Biochemist: The feature that catches my eye on this target is a leucine at the end of a helix, greasy and exposed, with a proline and a tyrosine close by in the loop that follows. The target is a GAF domain-containing protein from a Thermoproteota archaeon, and the binder is an 85-residue minibinder.
Target sequence: MSIKRKFILTLKEIEKIVNTTNLDSRGKVKEILKFLRKNFEKYNWIGIYLLQGDKLFLYEYEGNRETQHKVISLDKGLCGLAAREKRIINVSDVSLNPYYLECFPETKSELVVPIFKDGIVIGEIDIDSYKLNAFDSNDEWFISKVANLISEII
Starting binder: QRAEESRRRQDFERAMSEYHQQLKEEIRRYRGLLSPEGREEVWRRAEREIEREAREYGVGEEYLSLFKKAYRKNLDRFYRELERQ

Backbone model:
């Protein structure tokens, strides 16, 4: 199955979770994150941070490890950078990036995608991969679509 | 314009990550590079490559200064890991 077709089919399943499951918002997000990790081995840790004031608060995550960064100041890390600049941050090698705030020693690349609601950043999807250069423009597009769907339930 | 600058940094970082992996493999293979003189030679080579790629991709001087510091820290960490093996 082509990677592009895989993204599209995955989005259809996520839409079903959003629209048809009898779960509260947190349960829906949890199921979405589980599904993303099931379908994409390179998405080794996925978290949702919600922006409240000048801080990002961990809302839900899926991965083998708990992060120590449950609250991130807006001036720190790649998550802070994405929120301040209101854009996708895609780092192909975190070990060489001067803004990187280490979560896990295994992480090699990171993708941060803002969640917008009515043009305002309300949170972010943060993805760690154990592979270098794990995320291309198709991943950016795909996770942006996931962010839009999540914005409807949080 | 911020999106273009961010993309240029990403491309630069990708190129430097590839170079960095090759450099680490060379150090593993030729342990003479772990001597103080060898480490300084490695840094001179890396610094030249960093500056060359920064010019090619159009990466600004402020970011470049930060990147060099991060790169050197990574090499120092790598040397410490090798010394424990």
């Amino acid at each position: 199955m082509s990677i592009k077709r895989k993204f599209i089919l995955t989005l259809k399943e996520i839409e079903k979770i959003v629209n048809t499951t009898n779960l509260d918002s947190r349960g829906k997000v949890k199921e979405i994150l589980k599904f993303l990790r099931k379908n994409f081995e390179k998405y080794n840790w996925i978290g949702i941070y919600l922006l409240q004031g000048d801080k990002l608060f961990l809302y839900e995550y899926e991965g083998n490890r708990e992060t120590q960064h449950k609250v991130i100041s807006l001036d720190k890390g790649l998550c802070g950078l994405a929120a301040r600049e209101k854009r996708i941050i895609n780092v192909s090698d975190v070990s060489l990036n001067p803004y990187y705030l280490e979560c896990f020693p295994e992480t090699k690349s990171e993708l941060v995608v803002p969640i917008f609601k009515d043009g305002i950043v309300i949170g972010e999807i943060d993805i760690d991969s154990y592979k270098l250069n794990a995320f291309d423009s198709n991943d950016e597009w795909f996770i942006s679509k996931v962010a839009n769907l999540i914005s409807e339930i949080i | 314009q911020r999106a273009e600058e961010s993309r240029r940094r990403q491309d630069f970082e990708r190129a430097m990550s590839e170079y960095h992996q090759q450099l680490k493999e060379e150090i593993r293979r030729y342990r003479g590079l772990l001597s103080p003189e060898g480490r300084e030679e490695v840094w001179r080579r890396a610094e030249r490559e960093i500056e060359r790629e920064a010019r090619e991709y159009g990466v600004g001087e402020e970011y470049l200064s930060l990147f060099k510091k991060a790169y050197r820290k990574n090499l120092d960490r790598f040397y410490r890991e090798l010394e424990r093996q």

Structural biologist: That leucine is Leu96, and the neighbors are Pro98 and Tyr99. The starting binder lays two helices over them. From helix 1, His20 rests on Leu96, while Ser6, Gln10, Glu13, Arg14 and Ser17 hydrogen-bond to the target's polar residues. From helix 3, Phe67, Tyr71 and Asn74 cover Leu96, and Tyr63, Leu66 and Ala70 cover Pro98. Nobody has measured binding here: the structures and the outcomes alike come from a computer model.

Biochemist: The starting design is the incumbent, then. Take Glu5→Ala first. Glu5 is in helix 1 and has no lasting contact with the target. Does losing its charge matter?

Structural biologist: It comes out level in the prediction, so the incumbent stays. Ala5 touches nothing either. Two neighboring hydrogen bonds disappear from the model, Ser6 to the target's Arg87 and Gln10 to the backbone of Asn90, yet the ranking hardly moves. Position 5 is probably just a bystander.

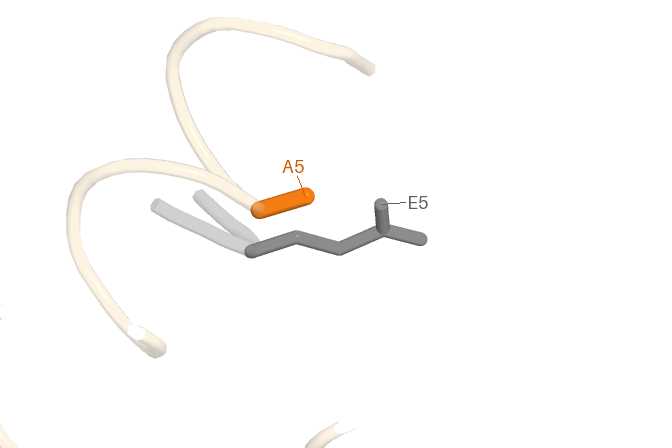
Close-up of Glu5→Ala, with the old side chain in gray and the new one in orange; target residues are shown in blue in these views, but none is close enough to be drawn here. Here and below, any dashes link polar atoms that lie close in one sampled model; the discussion ignores those that don't recur across predictions.

Biochemist: The next round joins three: Gln21→Arg + Ile27→Leu + Leu66→Ile. Gln21 lies against the target's Leu132, Ile27 touches nothing, and Leu66 sits on Pro98. How do they fare?

Structural biologist: The trio comes out behind in the prediction, and the incumbent stays. The model doesn't settle on a placement for the mutated binder, so there are no new contacts to read. One possible factor is the charge that Arg21 would bring to a greasy neighbor, Leu132, but the round can't separate the three.

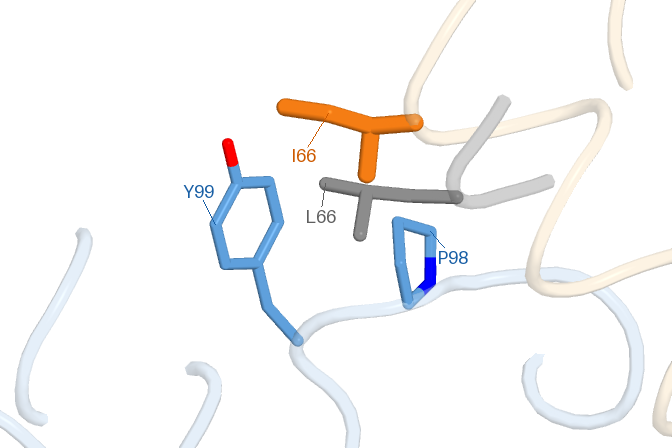
Close-up of Leu66→Ile, with the target's Pro98 and Tyr99.

Biochemist: Now Glu13→Gln + Tyr63→Glu + Leu66→Asp. In the incumbent, Glu13 hydrogen-bonds to the target's Asn97, Tyr63 covers Pro98 and Tyr99, and Leu66 covers Pro98. Can that patch accept acids?

Structural biologist: This set comes out behind too, again without a pose the model trusts. The incumbent is unchanged. The likely problem is two negative charges replacing greasy side chains over Pro98 and Tyr99, though Glu13→Gln may share the blame.

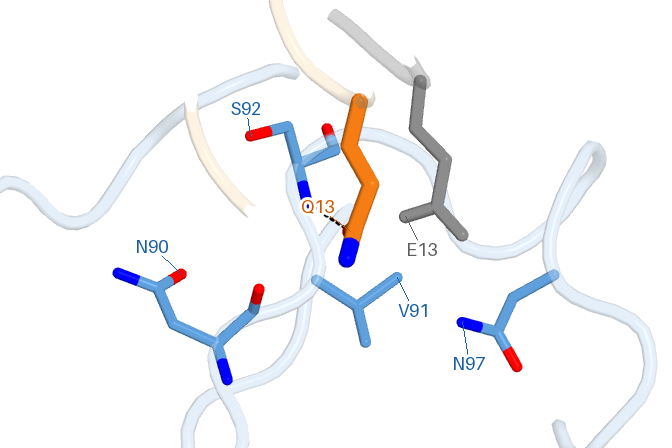
Close-up of Glu13→Gln, with the target's Asn90, Val91, Ser92 and Asn97.

Biochemist: Arg14→Lys + Asp76→Asn is a gentler pair. Arg14, in helix 1, hydrogen-bonds to the target's Asn133, and Asp76, in helix 3, touches nothing. Does a shorter positive side chain still work?

Structural biologist: The pair comes out ahead in the prediction and becomes the incumbent. Lys14 now lies against Ser92 and Asn133, Asn76 stays clear of the target, and Gln10 loses its hydrogen bond to the backbone of Asn90. Lysine keeps the positive charge and may simply fit this polar spot better, but the gain belongs to both mutations.

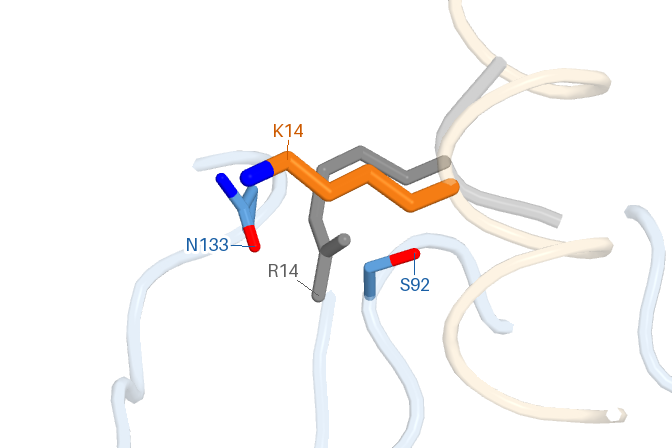
Close-up of Arg14→Lys, with the target's Ser92 and Asn133.

Biochemist: On that new incumbent, try Gln10→Glu + Glu13→Asp + Asn74→Leu. Gln10 rests on the target's Asn90 and Glu13 hydrogen-bonds to Asn97. Asn74 hydrogen-bonds to Ser95, backbone included, and lies on Leu96. Would a greasier residue 74 help?

Structural biologist: Not in this company: the round comes out behind, and the incumbent holds. The model offers no dependable pose. Leu74 can't hydrogen-bond to Ser95 through its side chain, which may hurt, but the other two mutations could be responsible as well.

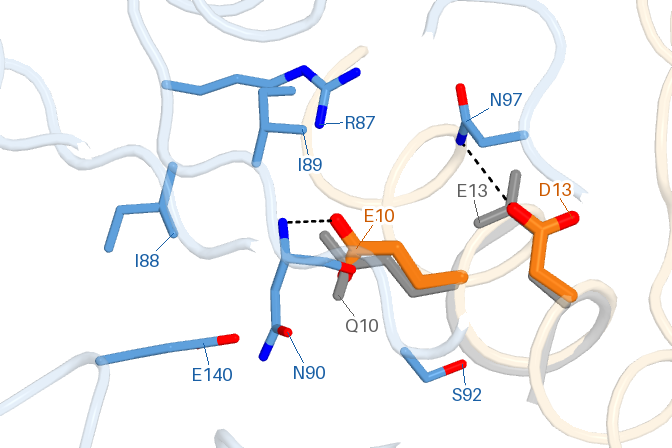
Close-up of Gln10→Glu and Glu13→Asp, with the target's Arg87, Ile88, Ile89, Asn90, Ser92, Asn97 and Glu140.

Biochemist: His20→Tyr comes alone. His20 sits on the target's Leu96 from helix 1, and tyrosine is also aromatic, only larger. Is it a fair swap?

Structural biologist: It comes out far behind in the prediction, so His20 stays in the incumbent. The model finds no convincing pose for the mutated binder. The contacts don't explain the size of that drop, since an aromatic ring beside a leucine is ordinarily good chemistry.

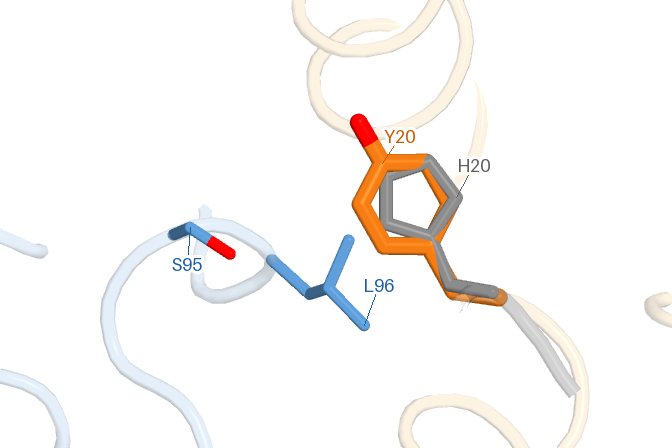
Close-up of His20→Tyr, with the target's Ser95 and Leu96.

Biochemist: Next is Gln10→Ser + Asn74→Trp. Gln10 still rests on the target's Asn90, and Asn74 still hydrogen-bonds to Ser95 and lies on Leu96. One side chain shrinks and the other grows a great deal.

Structural biologist: Together they come out far behind, and the incumbent is kept. Once more there is no reliable pose to inspect. Tryptophan may be too bulky for a place that holds a small polar residue, though Gln10→Ser can't be cleared.

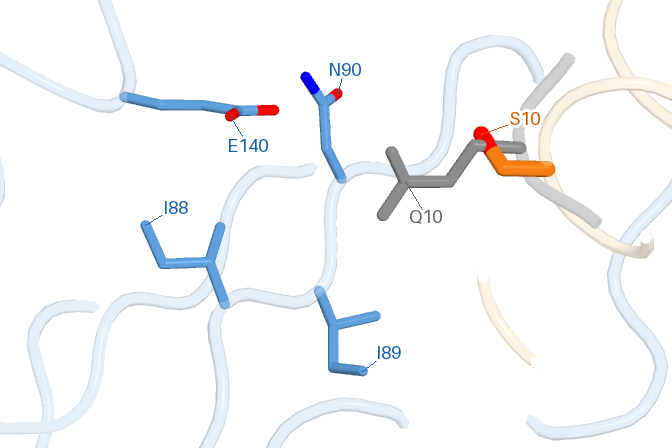
Close-up of Gln10→Ser, with the target's Ile88, Ile89, Asn90 and Glu140.

Biochemist: What about the start of helix 1, with Arg2→Asn + Ala3→Asp + Arg9→Val? Arg2 leans on the target's Glu85, Ala3 on Arg87, and Arg9 just grazes Tyr99.

Structural biologist: The three come out level in the prediction, and the incumbent stays. None of the new residues keeps a lasting contact with the target. The contacts given up probably sit at the fringe and add little.

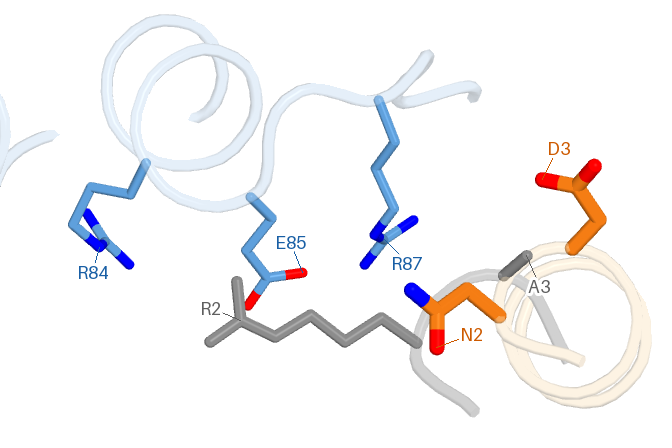
Close-up of Arg2→Asn and Ala3→Asp, with the target's Arg84, Glu85 and Arg87.

Biochemist: Gln10→Met + Met16→Leu puts a greasy residue at position 10. Gln10 lies on the target's Asn90, and Met16 skims Leu96. Does the polar group at 10 matter?

Structural biologist: The pair comes out behind, so the incumbent remains. Yet Met10 still lies on Asn90, and Leu16 skims Leu96 just as Met16 did. The contacts look the same, so they don't account for the loss.

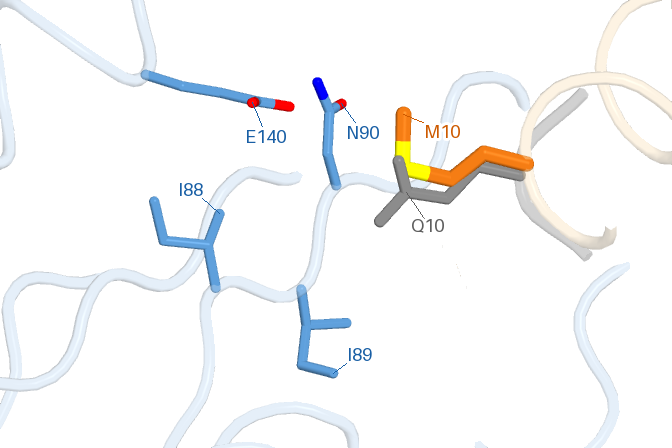
Close-up of Gln10→Met, with the target's Ile88, Ile89, Asn90 and Glu140.

Biochemist: Then Ser6→Asp + Arg7→Leu + Phe67→Gly. Ser6 brushes the target's Ile89, Arg7 touches nothing, and Phe67 in helix 3 covers Leu96.

Structural biologist: This one comes out far behind, with no pose to rely on, and the incumbent stands. Glycine has no side chain to cover Leu96, which is a plausible cause, but the two changes in helix 1 came along with it.

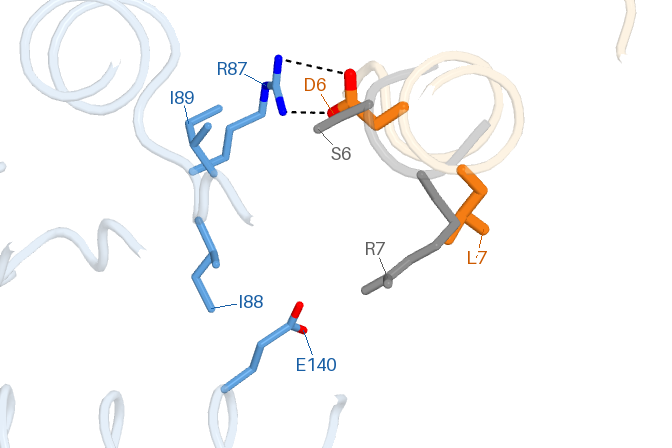
Close-up of Ser6→Asp and Arg7→Leu, with the target's Arg87, Ile88, Ile89 and Glu140.

Biochemist: Asn74→Ser is tested by itself. Asn74 has those hydrogen bonds to the target's Ser95 and its contact with Leu96. Can a smaller polar residue replace it?

Structural biologist: It comes out ahead in the prediction, and Ser74 enters the incumbent. Oddly, Ser74 only grazes Ser95 and Leu96. Elsewhere, the binder's Arg77 gains a salt bridge with the target's Glu102, and that pairing of opposite charges may be what pays.

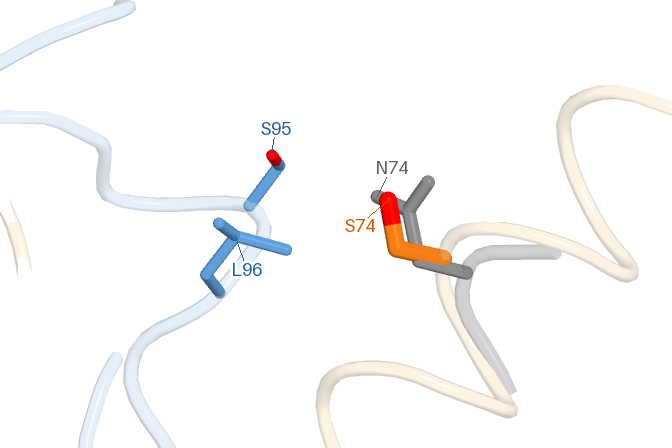
Close-up of Asn74→Ser, with the target's Ser95 and Leu96.

Biochemist: Now Arg39→Gln + Phe67→His. Arg39, in helix 2, is away from the target, and Phe67 covers Leu96. Will histidine's ring serve there?

Structural biologist: The pair comes out behind, and the incumbent keeps Phe67. His67 only skims Leu96 and Pro98. Ala70 moves onto Leu96, while Gln10 lets go of Asn90. Histidine is smaller and more polar than phenylalanine, so it probably covers a leucine less well.

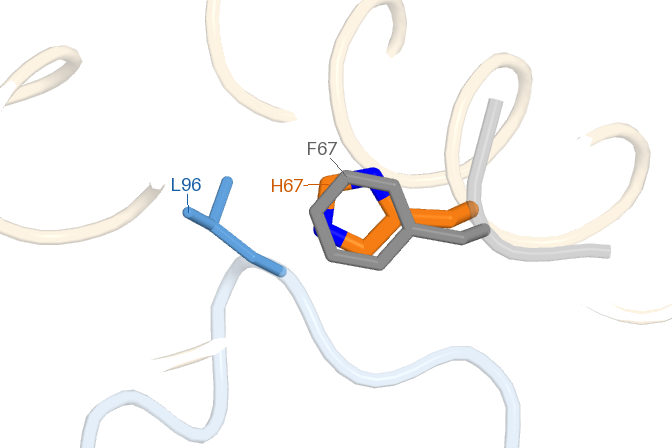
Close-up of Phe67→His, with the target's Leu96.

Biochemist: Tyrosine returns at position 20 in Ala15→Glu + His20→Tyr + Tyr30→Asn. His20 still sits on the target's Leu96, while Ala15 and the loop residue Tyr30 touch nothing. Does the company change the story?

Structural biologist: This time the round comes out ahead in the prediction, and all three mutations join the incumbent. Tyr20 rests on Leu96, Glu15 and Asn30 stay off the target, and Gln10 loses its contact with Asn90. Tyrosine evidently can be accommodated here, but the contacts don't show why it fares so differently from the earlier attempt. The partners are new, and so is Ser74 in the background.

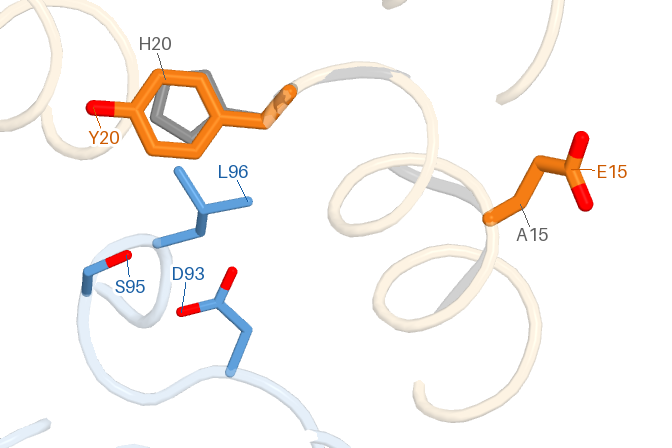
Close-up of His20→Tyr and Ala15→Glu, with the target's Asp93, Ser95 and Leu96.

Biochemist: With Tyr20 in place, Phe67→His is tried on its own. Phe67 still covers the target's Leu96.

Structural biologist: It comes out behind, so Phe67 stays in the incumbent. The contacts look respectable: His67 hydrogen-bonds to the backbone of Leu96 and lies against its side chain, and Gln10 is back on Asn90. The new hydrogen bond apparently doesn't make up for phenylalanine's greasier surface.

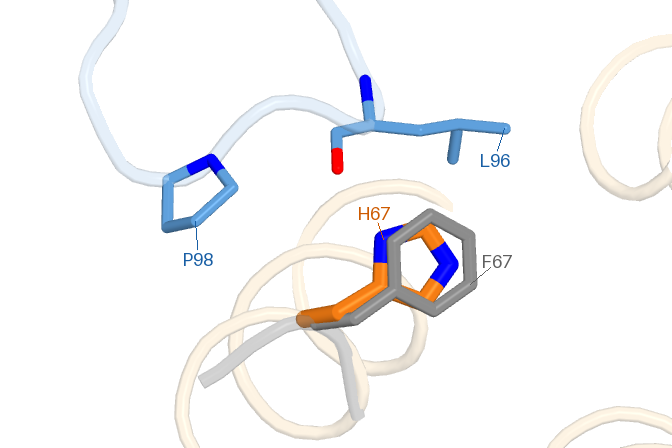
Close-up of Phe67→His, with the target's Leu96 and Pro98.

Biochemist: Glu13→Gly + Tyr19→Arg + Glu49→Asp is an odd mixture. Glu13 now merely grazes the target's Ser92 and Asn97, and the other two touch nothing. What happens when residue 13 loses its side chain?

Structural biologist: The set comes out far ahead in the prediction and becomes the incumbent. None of the three new residues contacts the target. Around them, Gln10 lies on Asn90 and hydrogen-bonds to Glu140, and Lys14 regains Ser92. Ser6 loses its hydrogen bond to Arg87, but the binder's Arg9 no longer crowds that same arginine. Relief from that like-charge clash may help, though the credit can't be divided among the three.

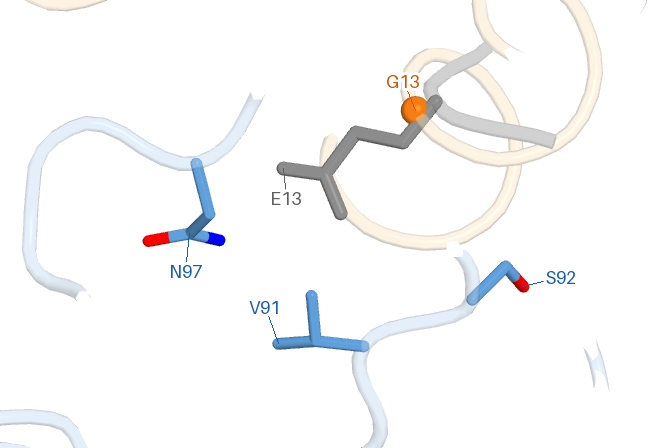
Close-up of Glu13→Gly, with the target's Val91, Ser92 and Asn97.

Biochemist: Gln10→Met + Ser74→Ala removes polar groups from both helices. Gln10 has its contact with Asn90 and its hydrogen bond to Glu140, and Ser74 now hydrogen-bonds to Ser95 on the target.

Structural biologist: The two come out level, and the incumbent is retained. Met10 lies on Ile89 and Asn90, while Ala74 only skims Ser95 and Leu96. Greasy contact by Met10 may offset the lost hydrogen bonds.

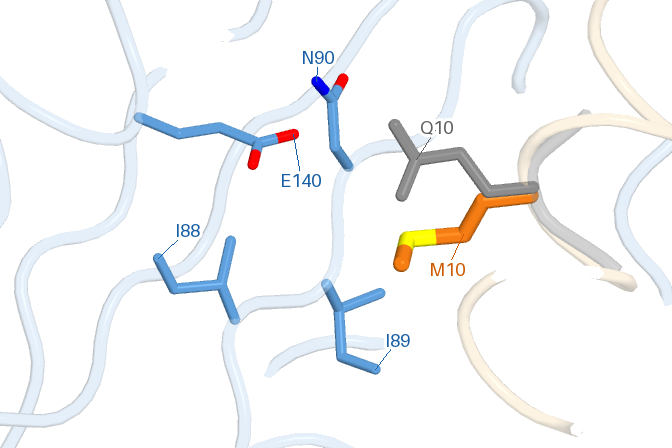
Close-up of Gln10→Met, with the target's Ile88, Ile89, Asn90 and Glu140.

Biochemist: And Ala3→Asp + Tyr63→Met + Ser74→Asn? Ala3 grazes the target's Arg87, Tyr63 covers Pro98 and Tyr99, and Ser74 hydrogen-bonds to Ser95.

Structural biologist: That combination comes out far behind in the prediction, and the incumbent stands. Asp3 still only grazes Arg87, Met63 keeps Pro98 but loses Tyr99, and Asn74 hydrogen-bonds to the backbone of Ser95. Arg9 gains a salt bridge with Glu85, and Gln10 swaps Glu140 for the backbone of Asn90. Arg77 loses its salt bridge with Glu102. Losing an aromatic side chain beside Tyr99 may be costly, but the damage is shared among three mutations.

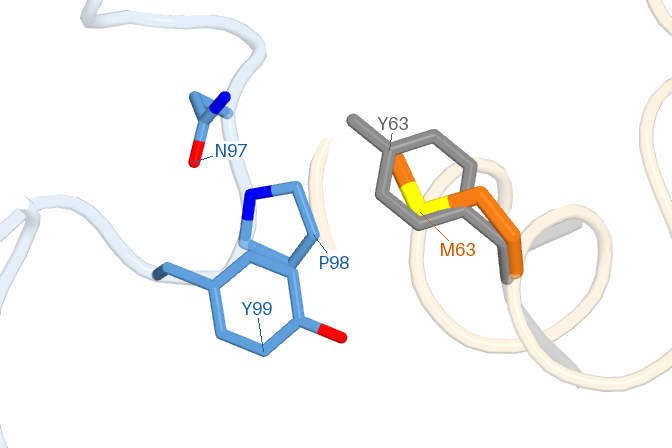
Close-up of Tyr63→Met, with the target's Asn97, Pro98 and Tyr99.

Biochemist: So which design is the overall best?

Structural biologist: It is the one that took in Glu13→Gly + Tyr19→Arg + Glu49→Asp, on top of the earlier gains. It comes out far ahead of the starting binder in the prediction, and the model is confident of its interface.
Final binder: QRAEESRRRQDFGKEMSERYQQLKEEIRRNRGLLSPEGREEVWRRAERDIEREAREYGVGEEYLSLFKKAYRKSLNRFYRELERQ

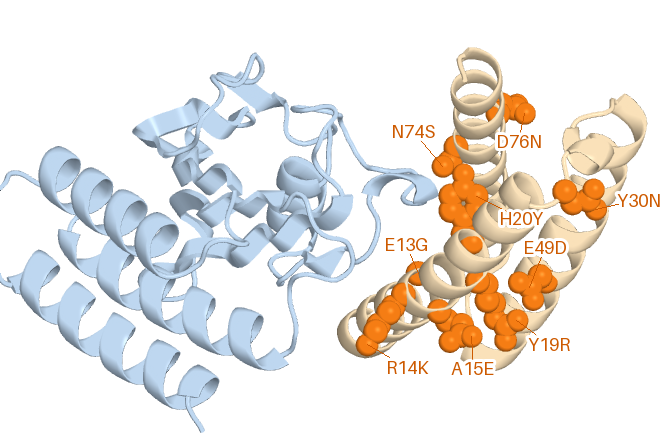
The whole final complex, with the target in pale blue, the binder in pale orange, and the side chains that differ from the start as orange spheres.

Biochemist: What does this target want from a binder, then?

Structural biologist: The predictions favor a greasy, largely aromatic cover over Leu96, Pro98 and Tyr99. Phe67 is the best-supported piece, because histidine comes out behind there even when tested alone. Tyr71 also covers Leu96 but was never varied. At position 20 an aromatic is favored, with a caution: tyrosine fails alone in an early background and succeeds later in company. Tyr63 and Leu66 cover Pro98 and Tyr99, and every round that replaced either one comes out behind, always with other mutations present.

Biochemist: And the polar rim?

Structural biologist: Small and polar suits position 74. Serine beats asparagine when tested alone, alanine is tolerated in a pair, and leucine and tryptophan appear only in losing sets. Lysine is favored at 14, near Ser92 and Asn133, though it arrived with Asp76→Asn. Gln10 can reach Asn90 and Glu140; methionine there comes out behind once and level once, so the need for glutamine is unsettled. Arg7 and Arg77 pair with the acids Glu140 and Glu102 in the final model, and Ser17 hydrogen-bonds to Asp93. Position 13 seems to need no contact at all, since glycine belongs to the most successful set.

Biochemist: What should a designer avoid?

Structural biologist: Avoid acids over the Pro98 and Tyr99 patch, anything that uncovers Leu96, and bulk at position 74. Positive charge crowding the target's Arg87 is also suspect. And don't judge by contacts alone: several rounds here keep good contacts and still come out behind.